# Side-chain swaps in a nanobody modelled against Cas2

The starting design was a 118-residue nanobody (VHH) directed at the bacterial CRISPR-associated endonuclease Cas2. All structures and outcomes described here were computed, and none was measured in the laboratory.

Target sequence: MLLLISYDLSKPGRDYSTLHQAIQRVGTWWHCLESVWIVETNRQAIDVRDEIKKYIDANDKLVVLRVGGGWGTYNLDNDCNRWLETRM

Starting nanobody: QVQLVETGGGLVQPGGSLKLSCAASGSISSYHYVGWYRQAPGKQRELVATMYGRHASDSEDSVKGRFTISRDNAKNTVYLQMNSLKPEDTAVYYCNAQPGTPDSPDYWGQGTQVTVSS

Here is the predicted structure of the unmutated complex.
Amino acid sequence: MLLLISYDLSKPGRDYSTLHQAIQRVGTWWHCLESVWIVETNRQAIDVRDEIKKYIDANDKLVVLRVGGGWGTYNLDNDCNRWLETRM
Amino acid sequence: QVQLVETGGGLVQPGGSLKLSCAASGSISSYHYVGWYRQAPGKQRELVATMYGRHASDSEDSVKGRFTISRDNAKNTVYLQMNSLKPEDTAVYYCNAQPGTPDSPDYWGQGTQVTVSS
């Protein structure tokens, strides 16, 4: 199943490589917008939220949603569109 | 396919400045990371500066405080502002874009020569 991960980080410009690596460990990933990821996983949204929240601050915001079905993009690279086409 | 084209290299005296440009054929906001690398003769290619999101992330210690990465999303262009240049900064500078998924390898430009000498 596909999960969308979106966040607001209160301290922009910090090094968030540990957060990125944690998301990448969930499954194959799509990161074609600054604060939005899509991952393919057998894990539930709540379990993924609980893992990812370990790598953000108490003032940060996070949502994890199951997604699928129709899709559309504007001004994204072919790699980004191909990933969606093959998995949505 | 994304194409990356570097411009702005040249000959400069020590202490001088250059601004490199990397024009992309695709949207730079679609990349996981974009960055600048350099390769001096006889050396391995090394990371100079990386950008994630709208903010500069990190520069290598040897250029920290002297080089600044930035971007202009409307022009699909990434920049490297190089100040207080030293002879050891002499290298071919490459623009790099890491795709937003793991399915494809990185994109690289052909490079632009920067030469720092009297």

Residues are numbered sequentially along each chain, without an antibody numbering scheme. In CDR1, the nanobody's His32 lay against target His20, Trp29, His31 and Trp37, while its Tyr33 hydrogen-bonded to target His20. CDR2 met the target loops around Pro12 and Glu34. CDR3 ran from target His31, past the strand residues Trp29 and Trp30, to the helix carrying Asp79, Trp83 and Arg87.

Every swap was made in the nanobody. Each design was built on, and compared with, the parent sequence, meaning the best design up to that point.

## Design 1

S30V, G100W and D103W were combined. Ser30 in CDR1 had hydrogen-bonded to the backbone of target Asp77. In CDR3, Gly100 had paired backbone to backbone with target His31, and Asp103 had formed a salt bridge with target Arg87.

The swaps were predicted to be severely damaging. No reliable pose emerged, leaving the cause uncertain, although tryptophan could not have preserved the salt bridge.

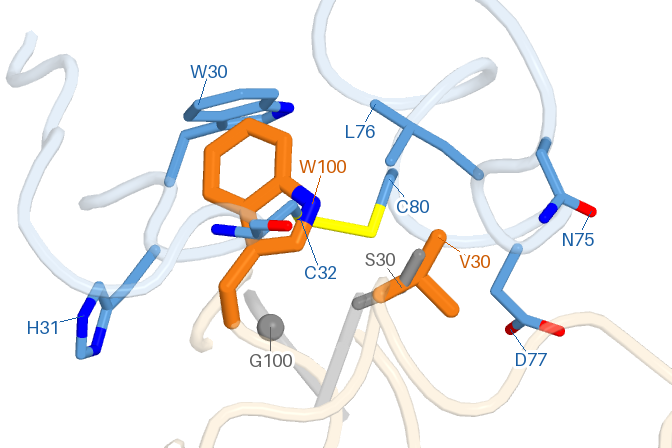
G100W and S30V laid onto the earlier pose near target His31, Cys32 and Asp77, with old side chains gray, new ones orange and target residues blue. In every panel, a dashed line is a polar contact in that particular model; the discussion ignores those that don't recur across predictions.

## Design 2

R54S replaced a CDR2 arginine that contacted target Glu34, and P102N replaced a CDR3 proline resting on target Trp29.

Predicted affinity was essentially unchanged, and the parent sequence stayed. Asn102 hydrogen-bonded to the backbone of target Trp29 and to target Trp83, whereas Ser54 left target Glu34 and only grazed Pro12. Gains and losses may have cancelled.

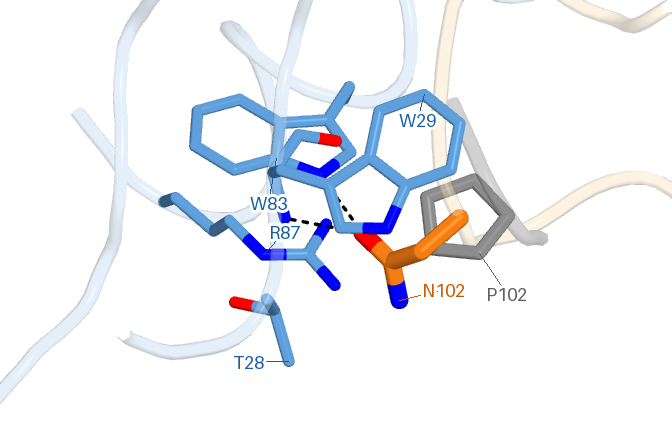
P102N beside target Thr28, Trp29 and Trp83.

## Design 3

P99N, G100H and P102I all fell in CDR3. Pro99 had brushed target Trp29 and Asp79, Gly100 had bonded to target His31, and Pro102 had leaned on target Trp29.

The design underperformed badly in silico and could not be placed with confidence. Replacing two prolines and a glycine together may have altered the loop's shape.

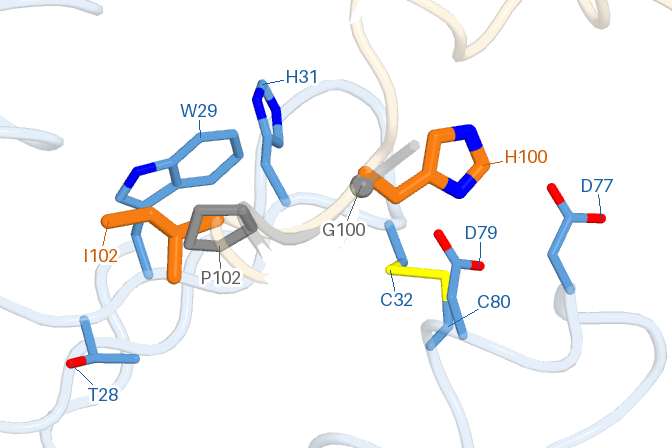
G100H and P102I near target Trp29, His31 and Cys32.

## Design 4

This design carried S29E, Y33L and Y52P. Ser29 had lightly touched target Cys32, while both tyrosines had packed against target His20, with Tyr33 adding a hydrogen bond.

The modelled interaction got weaker. Glu29 remained peripheral, and neither Leu33 nor Pro52 kept a stable contact. Losing the aromatic rings around target His20 probably outweighed a new hydrogen bond from nanobody Tyr31 to target Asp77.

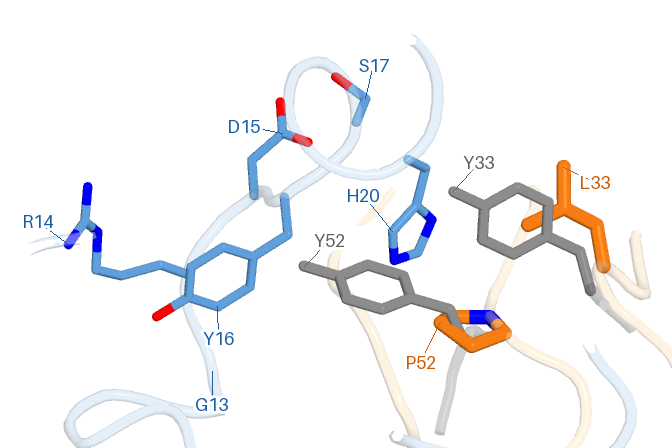
Y52P and Y33L near target Asp15, Tyr16 and His20.

## Design 5

Y52L, P99N and S104N replaced the tyrosine against target His20, the proline skimming target Trp29 and Asp79, and a CDR3 serine hydrogen-bonded to target Asp79.

Predicted affinity decreased sharply. With no dependable pose, the loss could not be traced to any one swap.

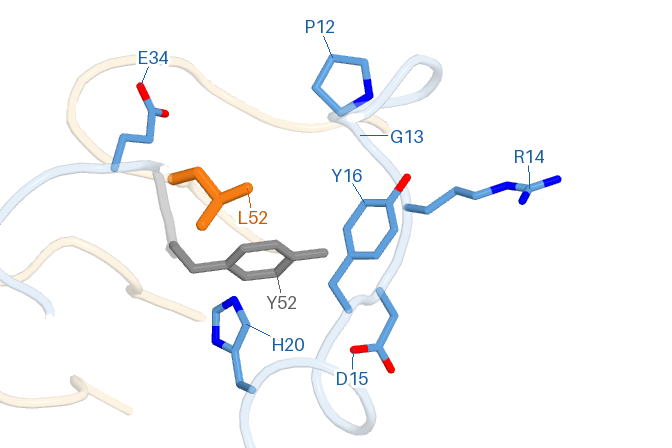
Y52L near target Pro12, His20 and Glu34.

## Design 6

R54K and G100S were paired. Arg54 had packed on target Glu34, and both it and Gly100 had made hydrogen bonds through their backbones, the latter to target His31.

The pair was predicted to be highly damaging, and no convincing pose was found. Both swaps were chemically modest, and the earlier contacts did not explain so large an effect.

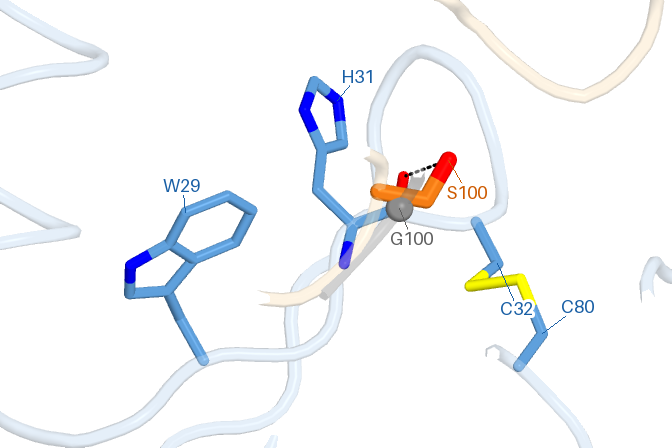
G100S beside target His31 and Cys32.

## Design 7

G53L and S57I in CDR2 accompanied P102S in CDR3. Gly53 had scarcely reached target Glu34, Ser57 had lacked a stable partner, and Pro102 had rested on target Trp29.

The modelled interaction got stronger, and this design became the parent sequence. Leu53 packed against target Glu34, and Ile57 grazed target Asp15. Ser102 lay on target Thr28 and Trp29 and hydrogen-bonded to the Trp29 backbone. Unlike proline, serine has a backbone NH, which probably suited this strand, although the swaps were not tested separately. Nanobody His32 also shifted from target His20, Gln24 and Trp29 toward Leu33 and Glu34.

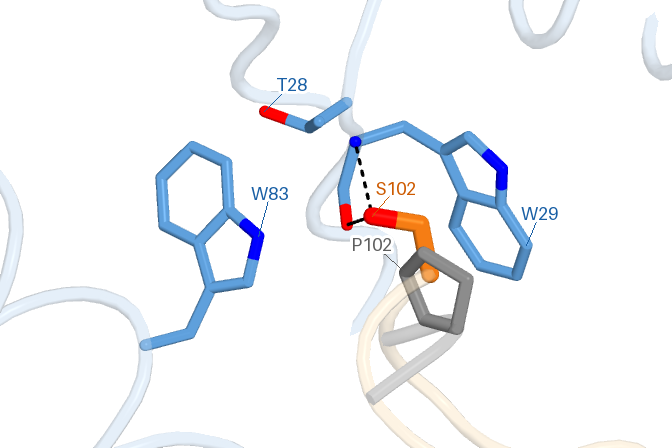
P102S beside target Thr28, Trp29 and Trp83.

## Design 8

The swaps were L53V, D103H and Y107E. Leu53 had packed on target Glu34, Asp103 had touched target Trp83 and paired with Arg87, and Tyr107 in CDR3 had hydrogen-bonded to target Asp79.

A large decrease in affinity was predicted, with no trustworthy pose. Removing the charge opposite target Arg87 and adding an acid near target Asp79 were both plausible causes.

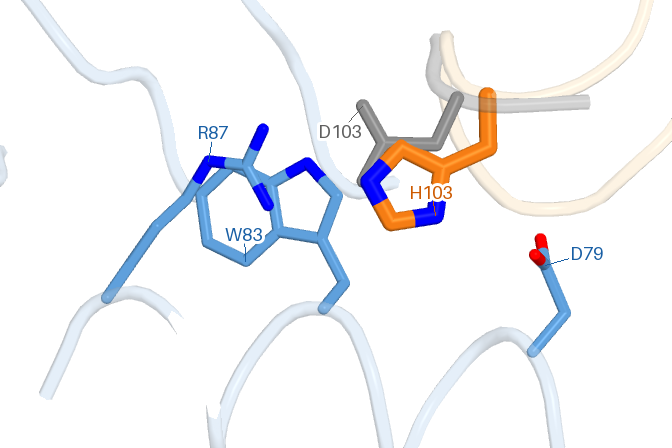
D103H near target Asp79, Trp83 and Arg87.

## Design 9

Y52F, R54P and G100V were introduced together. Tyr52 had contacted target His20 and hydrogen-bonded to the Glu34 backbone, Arg54 had formed a salt bridge with target Glu34, and Gly100 had bonded to target His31.

This design underperformed the parent sequence in silico. Val100 kept the backbone bond and added packing on target Cys32 and Cys80. Phe52 still packed but lacked the hydroxyl, and Pro54 lost contact, so the weakened hold on target Glu34 was the likelier cost.

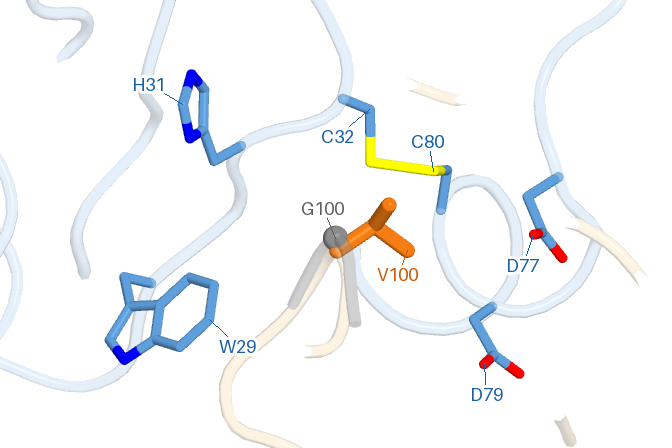
G100V near target His31, Cys32 and Cys80.

## Design 10

Y31F removed the CDR1 hydroxyl that bonded to target Asp77. S102P returned proline to the position hydrogen-bonded to the backbone of target Trp29.

Predicted affinity decreased. Phe31 and Pro102 both packed against the same target residues as their predecessors, but without the hydrogen bonds, suggesting that packing alone was an inadequate substitute.

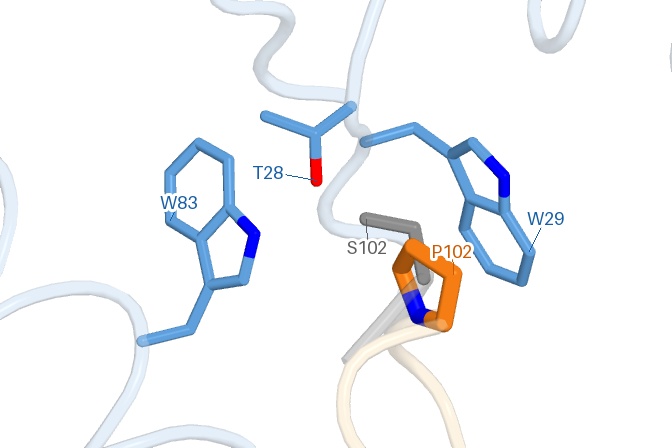
S102P beside target Thr28, Trp29 and Trp83.

## Design 11

Y31V and S104K replaced the nanobody's hydrogen-bonding partners for target Asp77 and Asp79, respectively.

The combination was predicted to be damaging. Lys104 formed a salt bridge with target Asp79, but Val31 made no lasting contact. The new charge pair apparently did not compensate, and may itself have offered little.

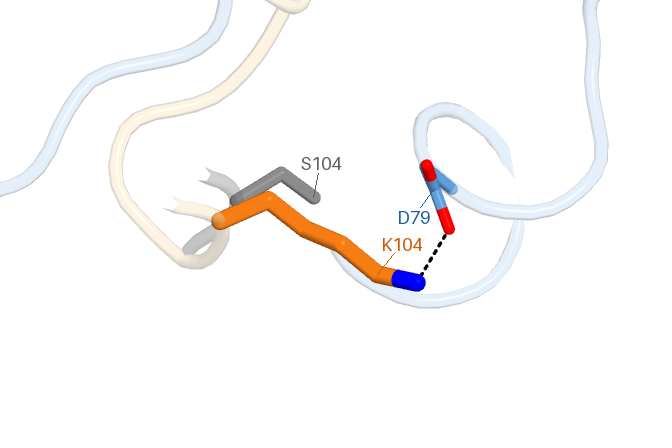
S104K beside target Asp79.

## Design 12

Y52N and D103G shortened two side chains. Tyr52 had linked target His20 and Glu34, while Asp103 had engaged target Trp83 and Arg87.

The modelled interaction got much weaker, and no pose was well supported. The design had probably lost anchors in CDR2 and CDR3 at once.

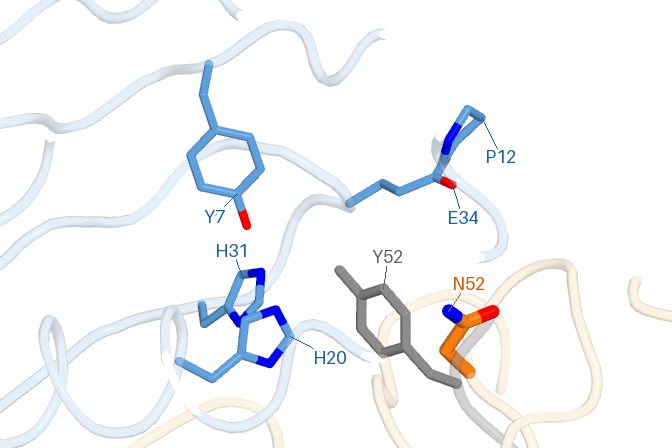
Y52N near target His20, His31 and Glu34.

## Design 13

This design combined Y31H, Y52E and R54G. Tyr31 had bonded to target Asp77, Tyr52 to the backbone of target Glu34, and Arg54 to that glutamate's side chain.

It fell short of the parent sequence in silico. Nanobody His31 packed on target Cys32, Glu52 only skimmed the tyrosine's site, and Gly54 held nothing. Removing a positive charge and adding a negative one near target Glu34 was probably unfavorable.

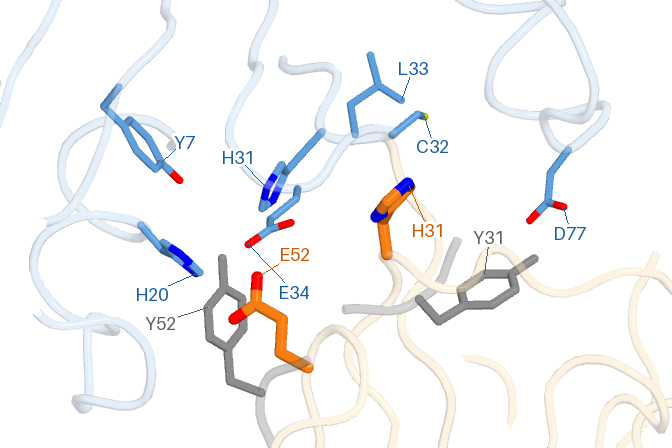
Y52E and Y31H near target His20, Cys32, Glu34 and Asp77.

## Design 14

H32M and G100R were made together. Nanobody His32 had hydrogen-bonded to target His31 and touched Leu33 and Glu34, while Gly100 had paired with the backbone of target His31.

Predicted affinity increased, and both swaps entered the parent sequence. Met32 settled against target Trp29, His31 and Trp37, an aromatic patch that plausibly suited its flexible, nonpolar side chain. Arg100 kept the backbone bond and packed on target Cys32, so glycine was not required there. Nanobody Tyr52 gained a hydrogen bond to target His31 and Ile57 packed on target Asp15, while Tyr31 and Tyr107 lost their bonds to target Asp77 and Asp79.

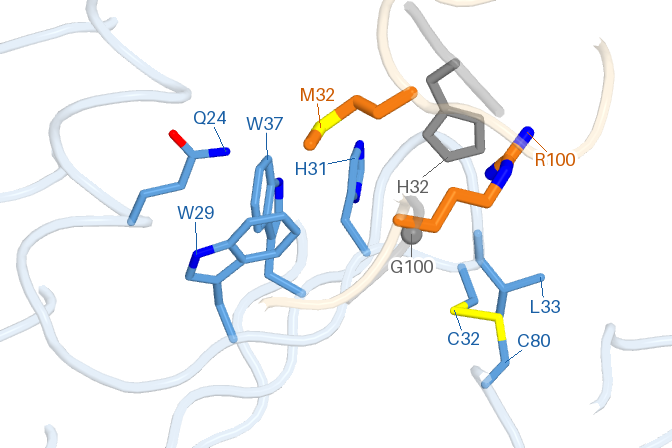
H32M and G100R among target Trp29, His31, Cys32 and Trp37.

## Design 15

Y31F, A56P and Q98I changed one residue in each CDR. None of the three had a persistent target contact in the parent sequence.

The swaps were predicted to be tolerated, with no clear gain, and were not carried forward. Only Ile98 approached the target, brushing Trp29. Y31F probably cost little here because the tyrosine's hydrogen bond was already gone.

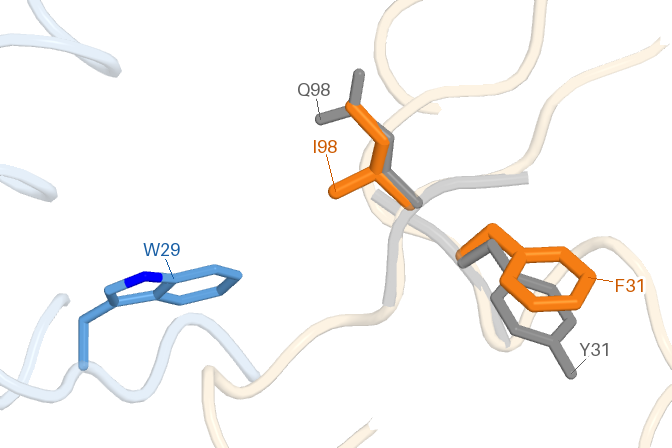
Q98I and Y31F shown with target Trp29.

## Design 16

I28L in CDR1 and A56P in CDR2 were combined with S104L. Ile28 and Ala56 had made no stable contact, and Ser104 by now only grazed target Asp79.

The set was predicted to be advantageous and became the parent sequence. Leu104 packed against target Asp79, while Leu28 and Pro56 stayed out of steady contact. The added packing was the most direct explanation, although effects on loop shape could not be excluded.

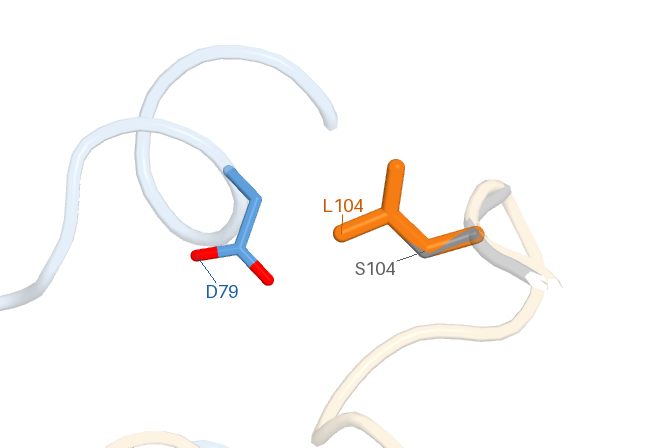
S104L beside target Asp79.

## Design 17

I57P and L104M replaced the side chains packing on target Asp15 and Asp79, respectively.

The modelled interaction weakened greatly. Met104 still packed on target Asp79, but Pro57 lost contact. Nanobody Arg100 gave up a hydrogen bond to the backbone of target His31 and touched Cys80. Proline may have distorted CDR2, though the contacts only partly accounted for the size of the drop.

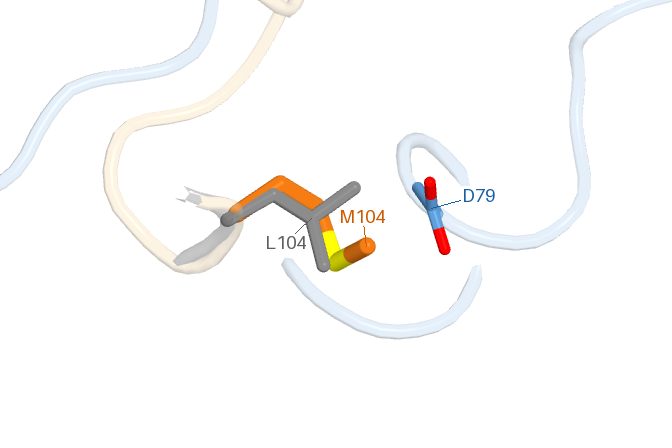
L104M beside target Asp79.

## Design 18

L53G and L104Y replaced the leucines lying against target Glu34 and Asp79, respectively.

The design underperformed in silico. Tyr104 kept the packing on target Asp79 and added a hydrogen bond, whereas Gly53 made no stable contact. This pointed to the lost Leu53 packing, although a cost from the bulkier tyrosine remained possible.

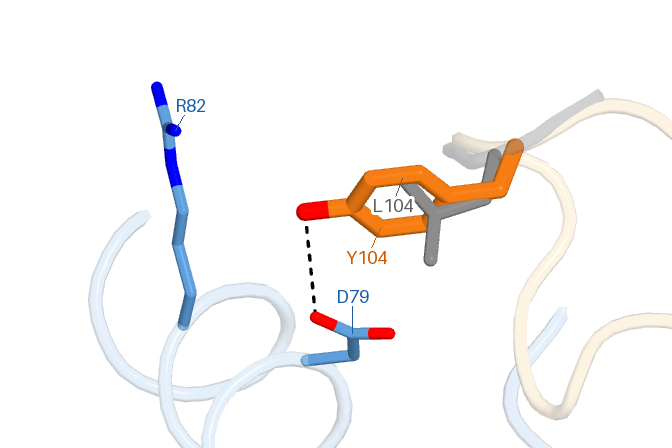
L104Y near target Asp79 and Arg82.

## The best design and what the predictions favor

Design 16 was the best overall. It far outperformed the starting nanobody in silico and had a confidently modelled interface, carrying I28L, H32M, G53L, A56P, S57I, G100R, P102S and S104L.

Final nanobody: QVQLVETGGGLVQPGGSLKLSCAASGSLSSYMYVGWYRQAPGKQRELVATMYLRHPIDSEDSVKGRFTISRDNAKNTVYLQMNSLKPEDTAVYYCNAQPRTSDLPDYWGQGTQVTVSS

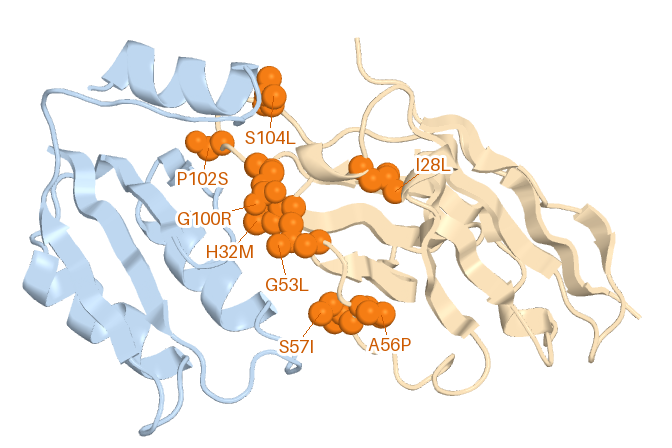
The final complex, with the target pale blue, the nanobody pale orange and side chains that differ from the start as orange spheres.

The predictions favored a CDR3 that hydrogen-bonded to the target's backbone, through Arg100 at target His31 and a small polar residue, Ser102, at target Trp29. Between them, nanobody Thr101 packed on target Trp30 and Trp83. Position 103 appeared to need an acid facing target Arg87, since every design that replaced Asp103 fared much worse, though always alongside other swaps.

In CDR1 and CDR2, the models favored methionine at position 32 against target Trp29, His31 and Trp37, and tyrosines at 33 and 52 around target His20. Every design replacing Tyr52 underperformed, consistent with a role for both ring and hydroxyl. The favored designs also placed aliphatic side chains at 53, 57 and 104 against target Glu34, Asp15 and Asp79, so packing sufficed beside these acidic residues.

The predictions argued against proline at 57 or 102, glycine at 53, new acids near target Glu34 or Asp79, and removal of the tyrosines or Asp103. Because every design combined several swaps, each of these preferences remained an inference.